A binder for this site has to cover greasy side chains spread over helices, strands and loops, while also accommodating the charged groups among them. Burying hydrocarbon is generally favorable, but burying a charge without a partner is costly. The target is a putative collagen-binding domain-containing protein from Cohnella ginsengisoli, and the binder is a helical miniprotein of 75 residues.

Target sequence: MRHLKALIESRPYLSLAPAQELLASNLTGASYRVAARGDGYAYIYCPSGLYVEADGDVIPASSVEASWYDPRTGARTPAGIRDASGKLRYDAPSSGRGCDWVLTLEWTD

Starting binder: SEEEEELVEAVEEAKEEYEEAMEEGDEDEALRALIFFFFNIVEFKDFVKKNGASEEAREFLERMIRLLEKFLERD

Folding the sequences together gives this model.
Amino acid sequence: MRHLKALIESRPYLSLAPAQELLASNLTGASYRVAARGDGYAYIYCPSGLYVEADGDVIPASSVEASWYDPRTGARTPAGIRDASGKLRYDAPSSGRGCDWVLTLEWTD
Amino acid sequence: SEEEEELVEAVEEAKEEYEEAMEEGDEDEALRALIFFFFNIVEFKDFVKKNGASEEAREFLERMIRLLEKFLERD
Repeated sequence: MRHLKALIESRPYLSLAPAQELLASNLTGASYRVAARGDGYAYIYCPSGLYVEADGDVIPASSVEASWYDPRTGARTPAGIRDASGKLRYDAPSSGRGCDWVLTLEWTD
Repeated sequence: SEEEEELVEAVEEAKEEYEEAMEEGDEDEALRALIFFFFNIVEFKDFVKKNGASEEAREFLERMIRLLEKFLERD
């Protein structure tokens, strides 16, 4: 759990609020995505990997930086900086049982 | 309120799922349950902030945040 702790405590997590509006679409069942955001960042949990379709129009900035965090290993995989408009698709580095990923979105205004 | 009760139940269910997974040694389920426990606490905390809360609800939230921190200290 130390890698999950490291992610959560890297920012003031007690200021987070639910942010399902960041999701342009969602998946169902065991693959359901949950999202939370704070000031200038968001976490989107992806059980079993797959992908996220984020709504860039919801992000209060012109651009957004994304990375994938593996809560099992602490590995971060950059997913790029993109214009925060329209549907933004991010594909997790791996998918399937045991492939948990947290998509981290960061922006500044 | 019914919404408050639903959010409390969601937090408790994720906590119980984590505890059961740990007892069974199911590390995959334990991680998933702990992540949902975290997100459910975020949702409940936001509800309390926006709607106010009884002393019991605030005490419950504080206890769950302390449990979350305890669970995160495990490897």

All structures and outcomes described here come from computer prediction, and none has been measured in the laboratory.

The starting binder meets the target with its second and third helices. Each step makes one or more substitutions in the baseline, meaning the best design so far, and is judged against it. Substitutions are always in the binder.

Q: What happens with Phe38→Leu + Lys45→Asp?

A: The pair is predicted to be harmful, and the baseline stays. In the binder's second helix, Phe38 lies against the target's Ile8, Tyr13 and Leu16, whereas the smaller leucine reaches only Ile8. Binder Lys45 rests on target Leu14 and hydrogen-bonds to its backbone; aspartate loses that bond and hardly reaches the residue. Binder Phe39 also loses touch with target Tyr43. Either substitution could account for the decline.

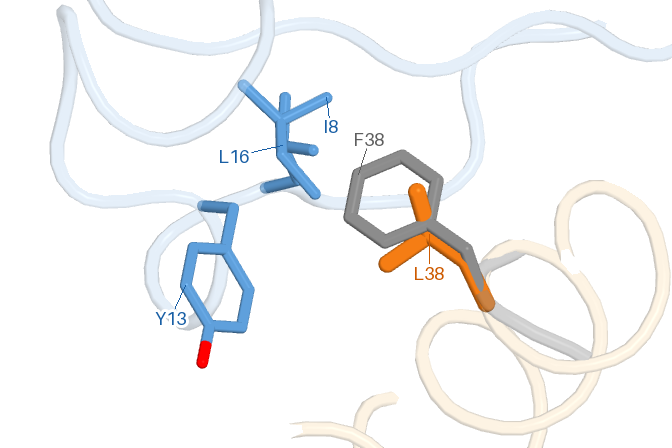
Phe38→Leu beside target Ile8, Tyr13 and Leu16, with the old side chain gray, the new one orange and target residues blue. Here and below, any dashes link polar atoms that lie close in one sampled model; some don't hold up in repeat predictions, and the text doesn't count them.

Q: How does the design fare with Met22→Arg + Asp75→Gln?

A: It is predicted to bind more tightly and becomes the baseline. Position 22, in the first helix, has no lasting contact with the target in either form. At the binder's tail, Asp75 only grazes target Met1, while the longer, neutral glutamine settles against it. That contact may help, though the two substitutions cannot be credited separately.

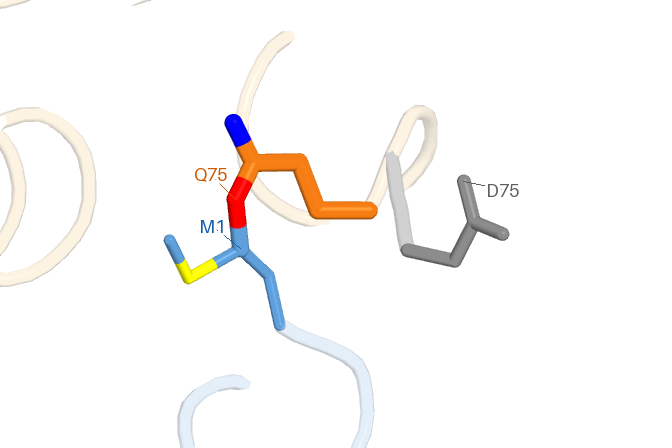
Asp75→Gln beside target Met1.

Q: What is the effect of Asp46→Ser + Glu73→Asp?

A: The pair is predicted to be harmless but brings no clear gain, so it is not kept. Serine touches target Pro18 just as aspartate does. In the third helix, Glu73 only leans on target Lys5 in this baseline, and Asp73 forms a salt bridge with it. Meanwhile, binder Lys45 loses its hydrogen bond to the backbone of target Leu14, so gain and loss may cancel.

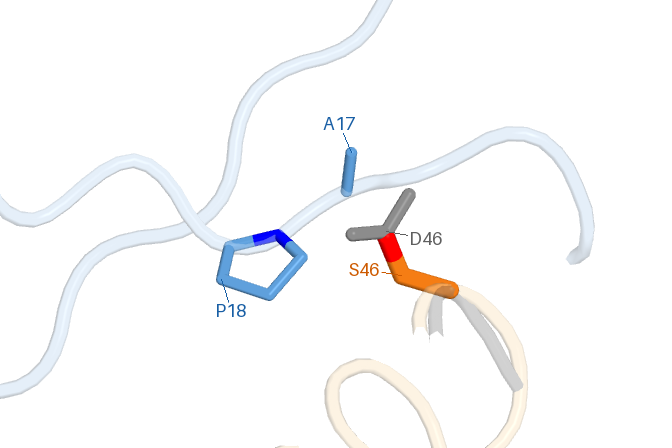
Asp46→Ser near target Ala17 and Pro18.

Q: What about Lys45→Leu + Ile65→Val?

A: Predicted binding is about the same, and the baseline stands. Both binder positions still touch target Leu14. Leucine cannot make the lysine's hydrogen bond, but binder Lys49 now bonds to the Leu14 backbone, which may compensate. Binder Leu31 and Asp46 also pick up contacts with target Asp100 and Ala17, respectively.

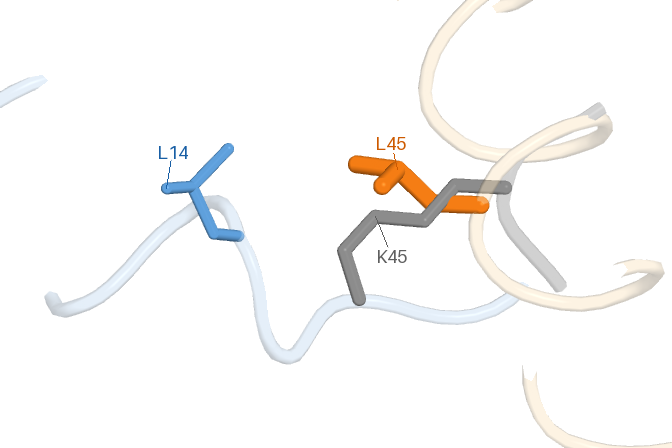
Lys45→Leu beside target Leu14.

Q: How does the model respond to Glu6→Arg + Ala14→Lys + Glu73→Asp?

A: By the model, this design is more likely to bind, and all three substitutions carry forward. Binder positions 6 and 14 lie in the first helix, off the interface. Asp73 again makes a salt bridge to target Lys5, and binder Phe36 gains a contact with target Pro47. Since Asp73 has also appeared in a step with no net gain, the bridge may not be the whole explanation.

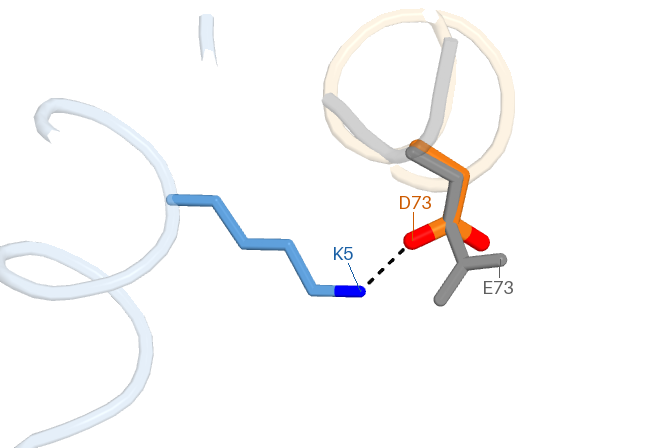
Glu73→Asp beside target Lys5.

Q: What follows from Phe38→Asn + Phe39→Tyr + Val42→Pro?

A: The variant is much less likely to bind, by the model, and is discarded. No reliable bound arrangement emerges, so its contacts are unknown. In the baseline, binder Phe38 covers target Ile8, Tyr13 and Leu16; Phe39 covers target Val34, Ala35, Ala36, Tyr43 and Tyr45; and Val42 meets target Leu16, Ala17 and Pro18. Asparagine and tyrosine bring polar groups to this greasy surface, and proline tends to break helices. Any of them could be responsible.

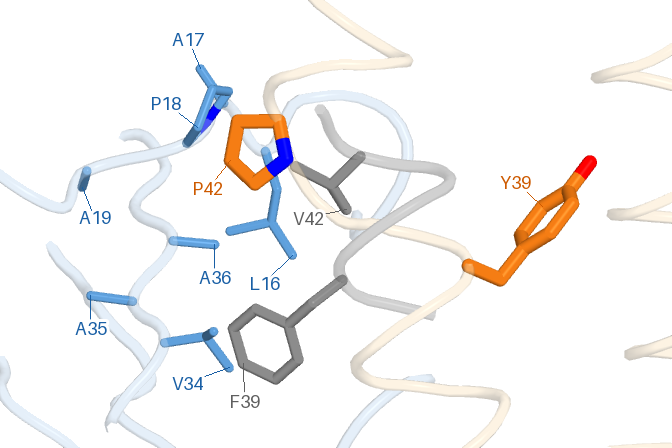
Phe39→Tyr + Val42→Pro laid onto the earlier design's pose, near target Leu16, Ala17, Pro18, Val34, Ala35 and Ala36.

Q: What comes of Leu31→Glu + Asp73→Tyr?

A: Much weaker binding is predicted, so neither is kept. Leu31, early in the second helix, touches target Met1, Leu4, Pro71 and Arg72. Glutamate retains only Met1 and Pro71 and puts a negative charge near target Asp100, probably causing repulsion. Tyr73 gives up the salt bridge to target Lys5, and the bridge from binder Asp28 to target Arg72 disappears too.

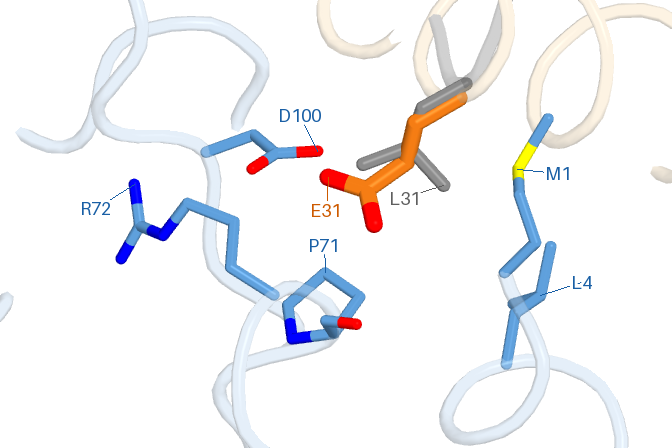
Leu31→Glu among target Met1, Leu4, Pro71, Arg72 and Asp100.

Q: What does Glu19→Arg + Phe36→Leu do?

A: The pair is predicted to be helpful and gives a new baseline. Binder position 19, in the first helix, stays clear of the target. Binder Phe36 touches target Val34, Tyr45 and Pro47, while leucine keeps only Tyr45. The contacts do not explain the gain, but they suggest that an aromatic ring is dispensable here.

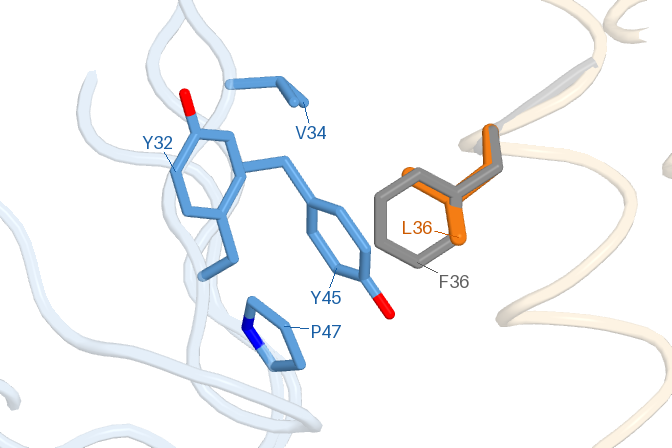
Phe36→Leu near target Tyr32, Val34, Tyr45 and Pro47.

Q: What is the result of Phe39→Leu + Val42→Met + Arg74→Leu?

A: This combination is predicted to be very harmful and is set aside. Leu39 retains target Val34 and Tyr45 but loses Ala35, Ala36 and Tyr43. The longer Met42 keeps target Leu16 and exchanges Ala17 for Tyr13 and Leu14. Binder position 74, at the end of the third helix, has no lasting contact either way. Reduced coverage of the target's strands is a plausible cause, although methionine may contribute.

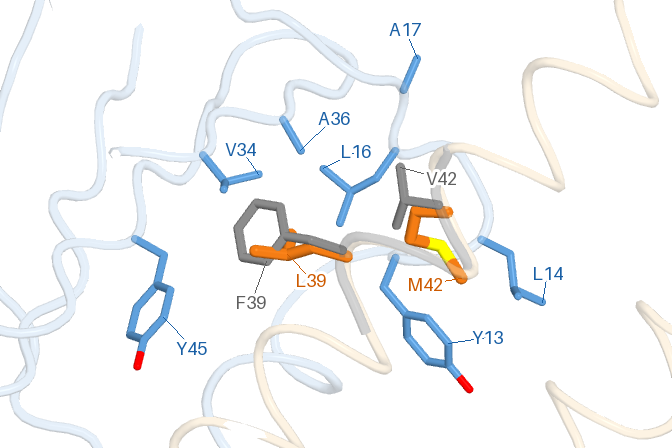
Phe39→Leu + Val42→Met near target Tyr13, Leu14, Leu16, Ala17, Val34, Ala36 and Tyr45.

Q: What does Phe39→Val do by itself?

A: The design is predicted to bind far more weakly, so Phe39 stays. Of the strand residues under the ring, valine reaches only target Val34. A new hydrogen bond from binder Arg32 to the backbone of target Ala30, and a contact from binder Val42 to target Pro18, do not make up for it. Here a single substitution causes the loss. Valine is hydrophobic too, so the ring's size and shape probably matter.

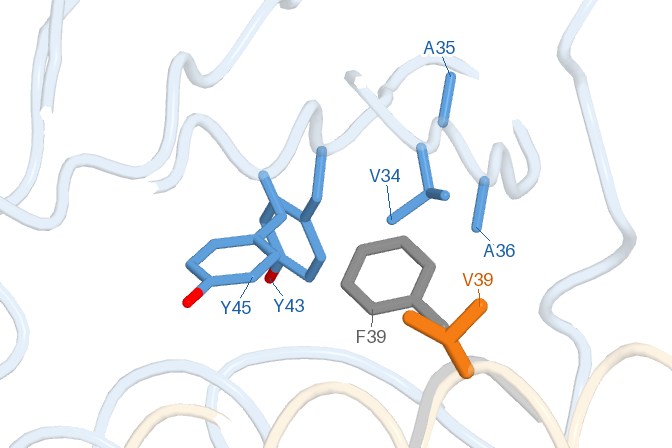
Phe39→Val facing target Val34, Ala35, Ala36, Tyr43 and Tyr45.

Q: How does Glu56→Gly + Met64→Lys compare?

A: The model finds little difference, and the baseline is retained. Both positions are in the binder's third helix, and neither holds a contact with the target before or after. Glycine can destabilize a helix, but no net cost shows here.

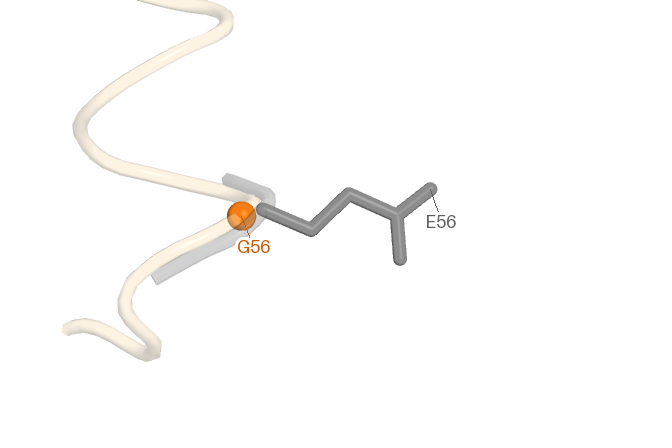
Glu56→Gly, with no target residue close enough to be drawn.

Q: What happens with Arg74→Glu?

A: Tighter binding is predicted, and Glu74 joins the baseline. Neither side chain engages the target steadily, and the only contact change is that binder Leu34 loses target Met1, which does not explain the gain. The reversed charge might suit the target's positively charged Arg2 and Lys5 at longer range, but that is conjecture.

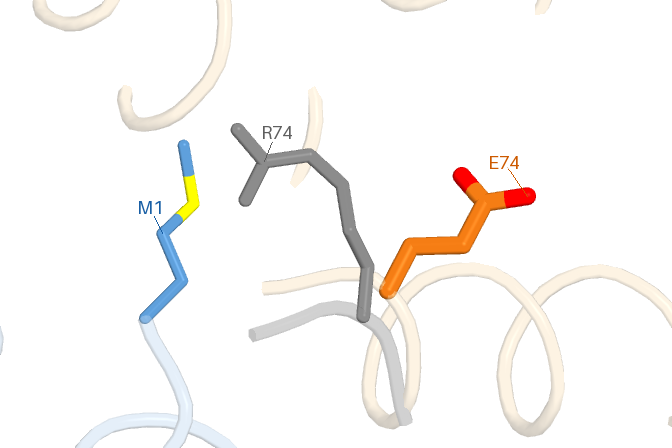
Arg74→Glu near target Met1.

Q: How does Leu31→Gln + Leu72→Trp turn out?

A: By the model, the variant is far less likely to bind, and it is dropped. Gln31 keeps target Pro71 and Arg72, adds Met1 and hydrogen-bonds to Asp100. In the third helix, binder Leu72 fits against target Leu4, Lys5 and Ile8; tryptophan loses Leu4 and spreads to Glu9 and Tyr13. Other contacts appear, but binder Asp28 loses its salt bridge to target Arg72. The bulky ring or the polar glutamine may disturb the fit despite the added contacts.

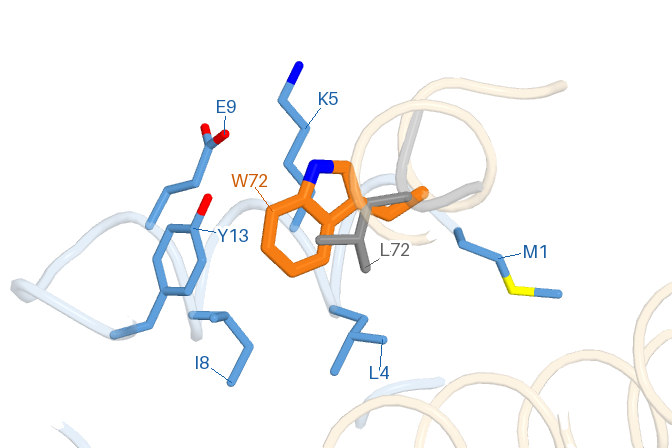
Leu72→Trp near target Met1, Leu4, Lys5, Ile8, Glu9 and Tyr13.

Q: What is the outcome of Phe39→Val + Leu68→Met?

A: The predicted harm is large, and the baseline holds. Val39 again reaches only target Val34. Binder position 68, in the third helix, just brushes target Tyr13 as either leucine or methionine. Since Phe39→Val is very damaging alone, it is probably the main cause.

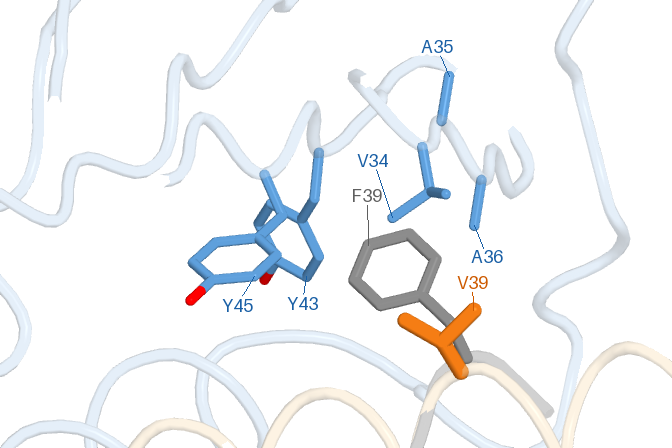
Phe39→Val opposite target Val34, Ala35, Ala36, Tyr43 and Tyr45.

Q: What about Phe71→Met?

A: It is predicted to be harmless, with no clear benefit, and is not adopted. This third-helix position of the binder makes no lasting target contact in either form. Binder Asp28 gains a salt bridge to target Arg97 without changing the outcome.

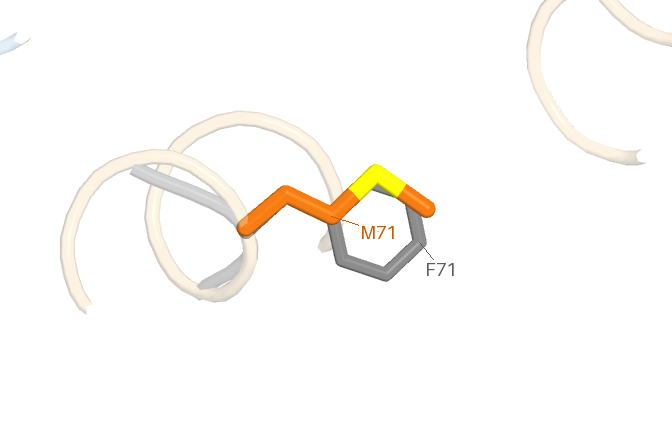
Phe71→Met, with no target residue near enough to appear.

Q: What follows from Phe38→Thr + Val42→Met?

A: The design is predicted to bind much more weakly and is not kept. Small, polar threonine touches target Ile8 but loses Tyr13 and Leu16. Met42 again reaches target Tyr13, Leu14 and Leu16 while losing Ala17. A neighbor touching the same residues apparently cannot replace the ring, and methionine may carry a cost of its own.

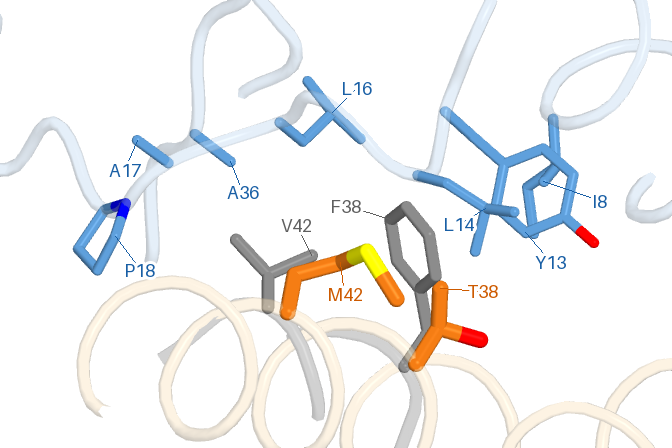
Phe38→Thr + Val42→Met near target Ile8, Tyr13, Leu14, Leu16, Ala17 and Pro18.

Q: What is the effect of Leu31→Arg + Phe38→Thr?

A: The pair is predicted to be harmful, leaving the baseline unchanged. Arg31 keeps the leucine's contacts with target Pro71 and Arg72, adds Met1 and forms a salt bridge to Asp100, but its charge sits close to that of Arg72. Thr38 again reaches only target Ile8. A few new contacts appear elsewhere, but binder Asp28 loses its bridge to target Arg72, and binder Glu69 its hydrogen bond to target Tyr13. The drop is smaller than with Thr38 and Met42, though neither pairing isolates a cause.

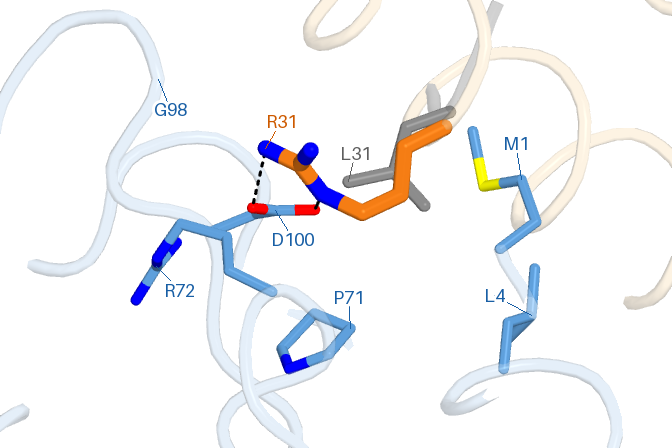
Leu31→Arg among target Met1, Leu4, Pro71, Arg72, Gly98 and Asp100.

The best design overall carries Glu6→Arg + Ala14→Lys + Glu19→Arg + Met22→Arg + Phe36→Leu + Glu73→Asp + Arg74→Glu + Asp75→Gln. By the model, it is far more likely to bind than the starting design, and its interface is predicted with confidence.

Final binder: SEEEERLVEAVEEKKEEYREAREEGDEDEALRALILFFFNIVEFKDFVKKNGASEEAREFLERMIRLLEKFLDEQ

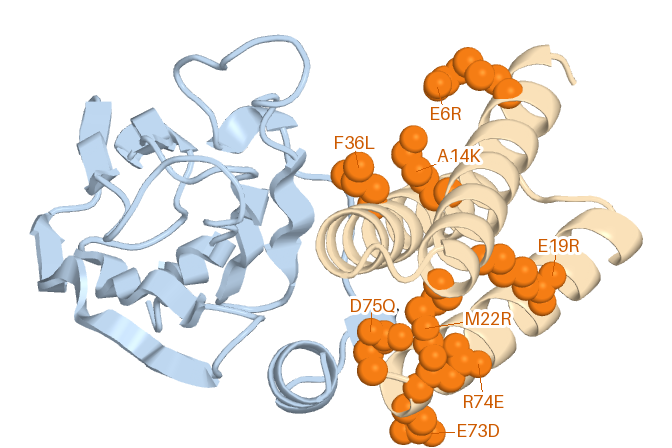
The whole final complex, with the target pale blue, the binder pale orange and the side chains that differ from the start as orange spheres.

The predictions favor a hydrophobic center built on two binder phenylalanines. Phe39, lying across the target's strands, has the most direct support. Phe38 covers target Ile8, Tyr13 and Leu16, and every variant lacking it fares worse, though always with other substitutions present. Around them, the favored binder has compact aliphatic side chains: Leu31 by target Pro71 and Arg72, Leu34, Ile35 and Leu72 on target Leu4, Leu36 on target Tyr45, and Val42 on target Leu16 and Ala17.

At the rim, the favored design pairs binder Asp28 with target Arg72 and binder Asp73 with target Lys5. Binder Lys45 and Glu69 hydrogen-bond to the target's Leu14 backbone and Tyr13, respectively, and binder Gln75 meets target Met1 and the Arg2 backbone. Glutamate is preferred to arginine at binder position 74, while positions 45, 46 and 65 tolerate some variation.

Above all, the predictions argue against shrinking Phe38 or Phe39. With less certainty, they also disfavor methionine or proline at binder position 42, tryptophan at 72, and polar or charged side chains at 31, which sits between the opposite charges of target Arg72 and Asp100.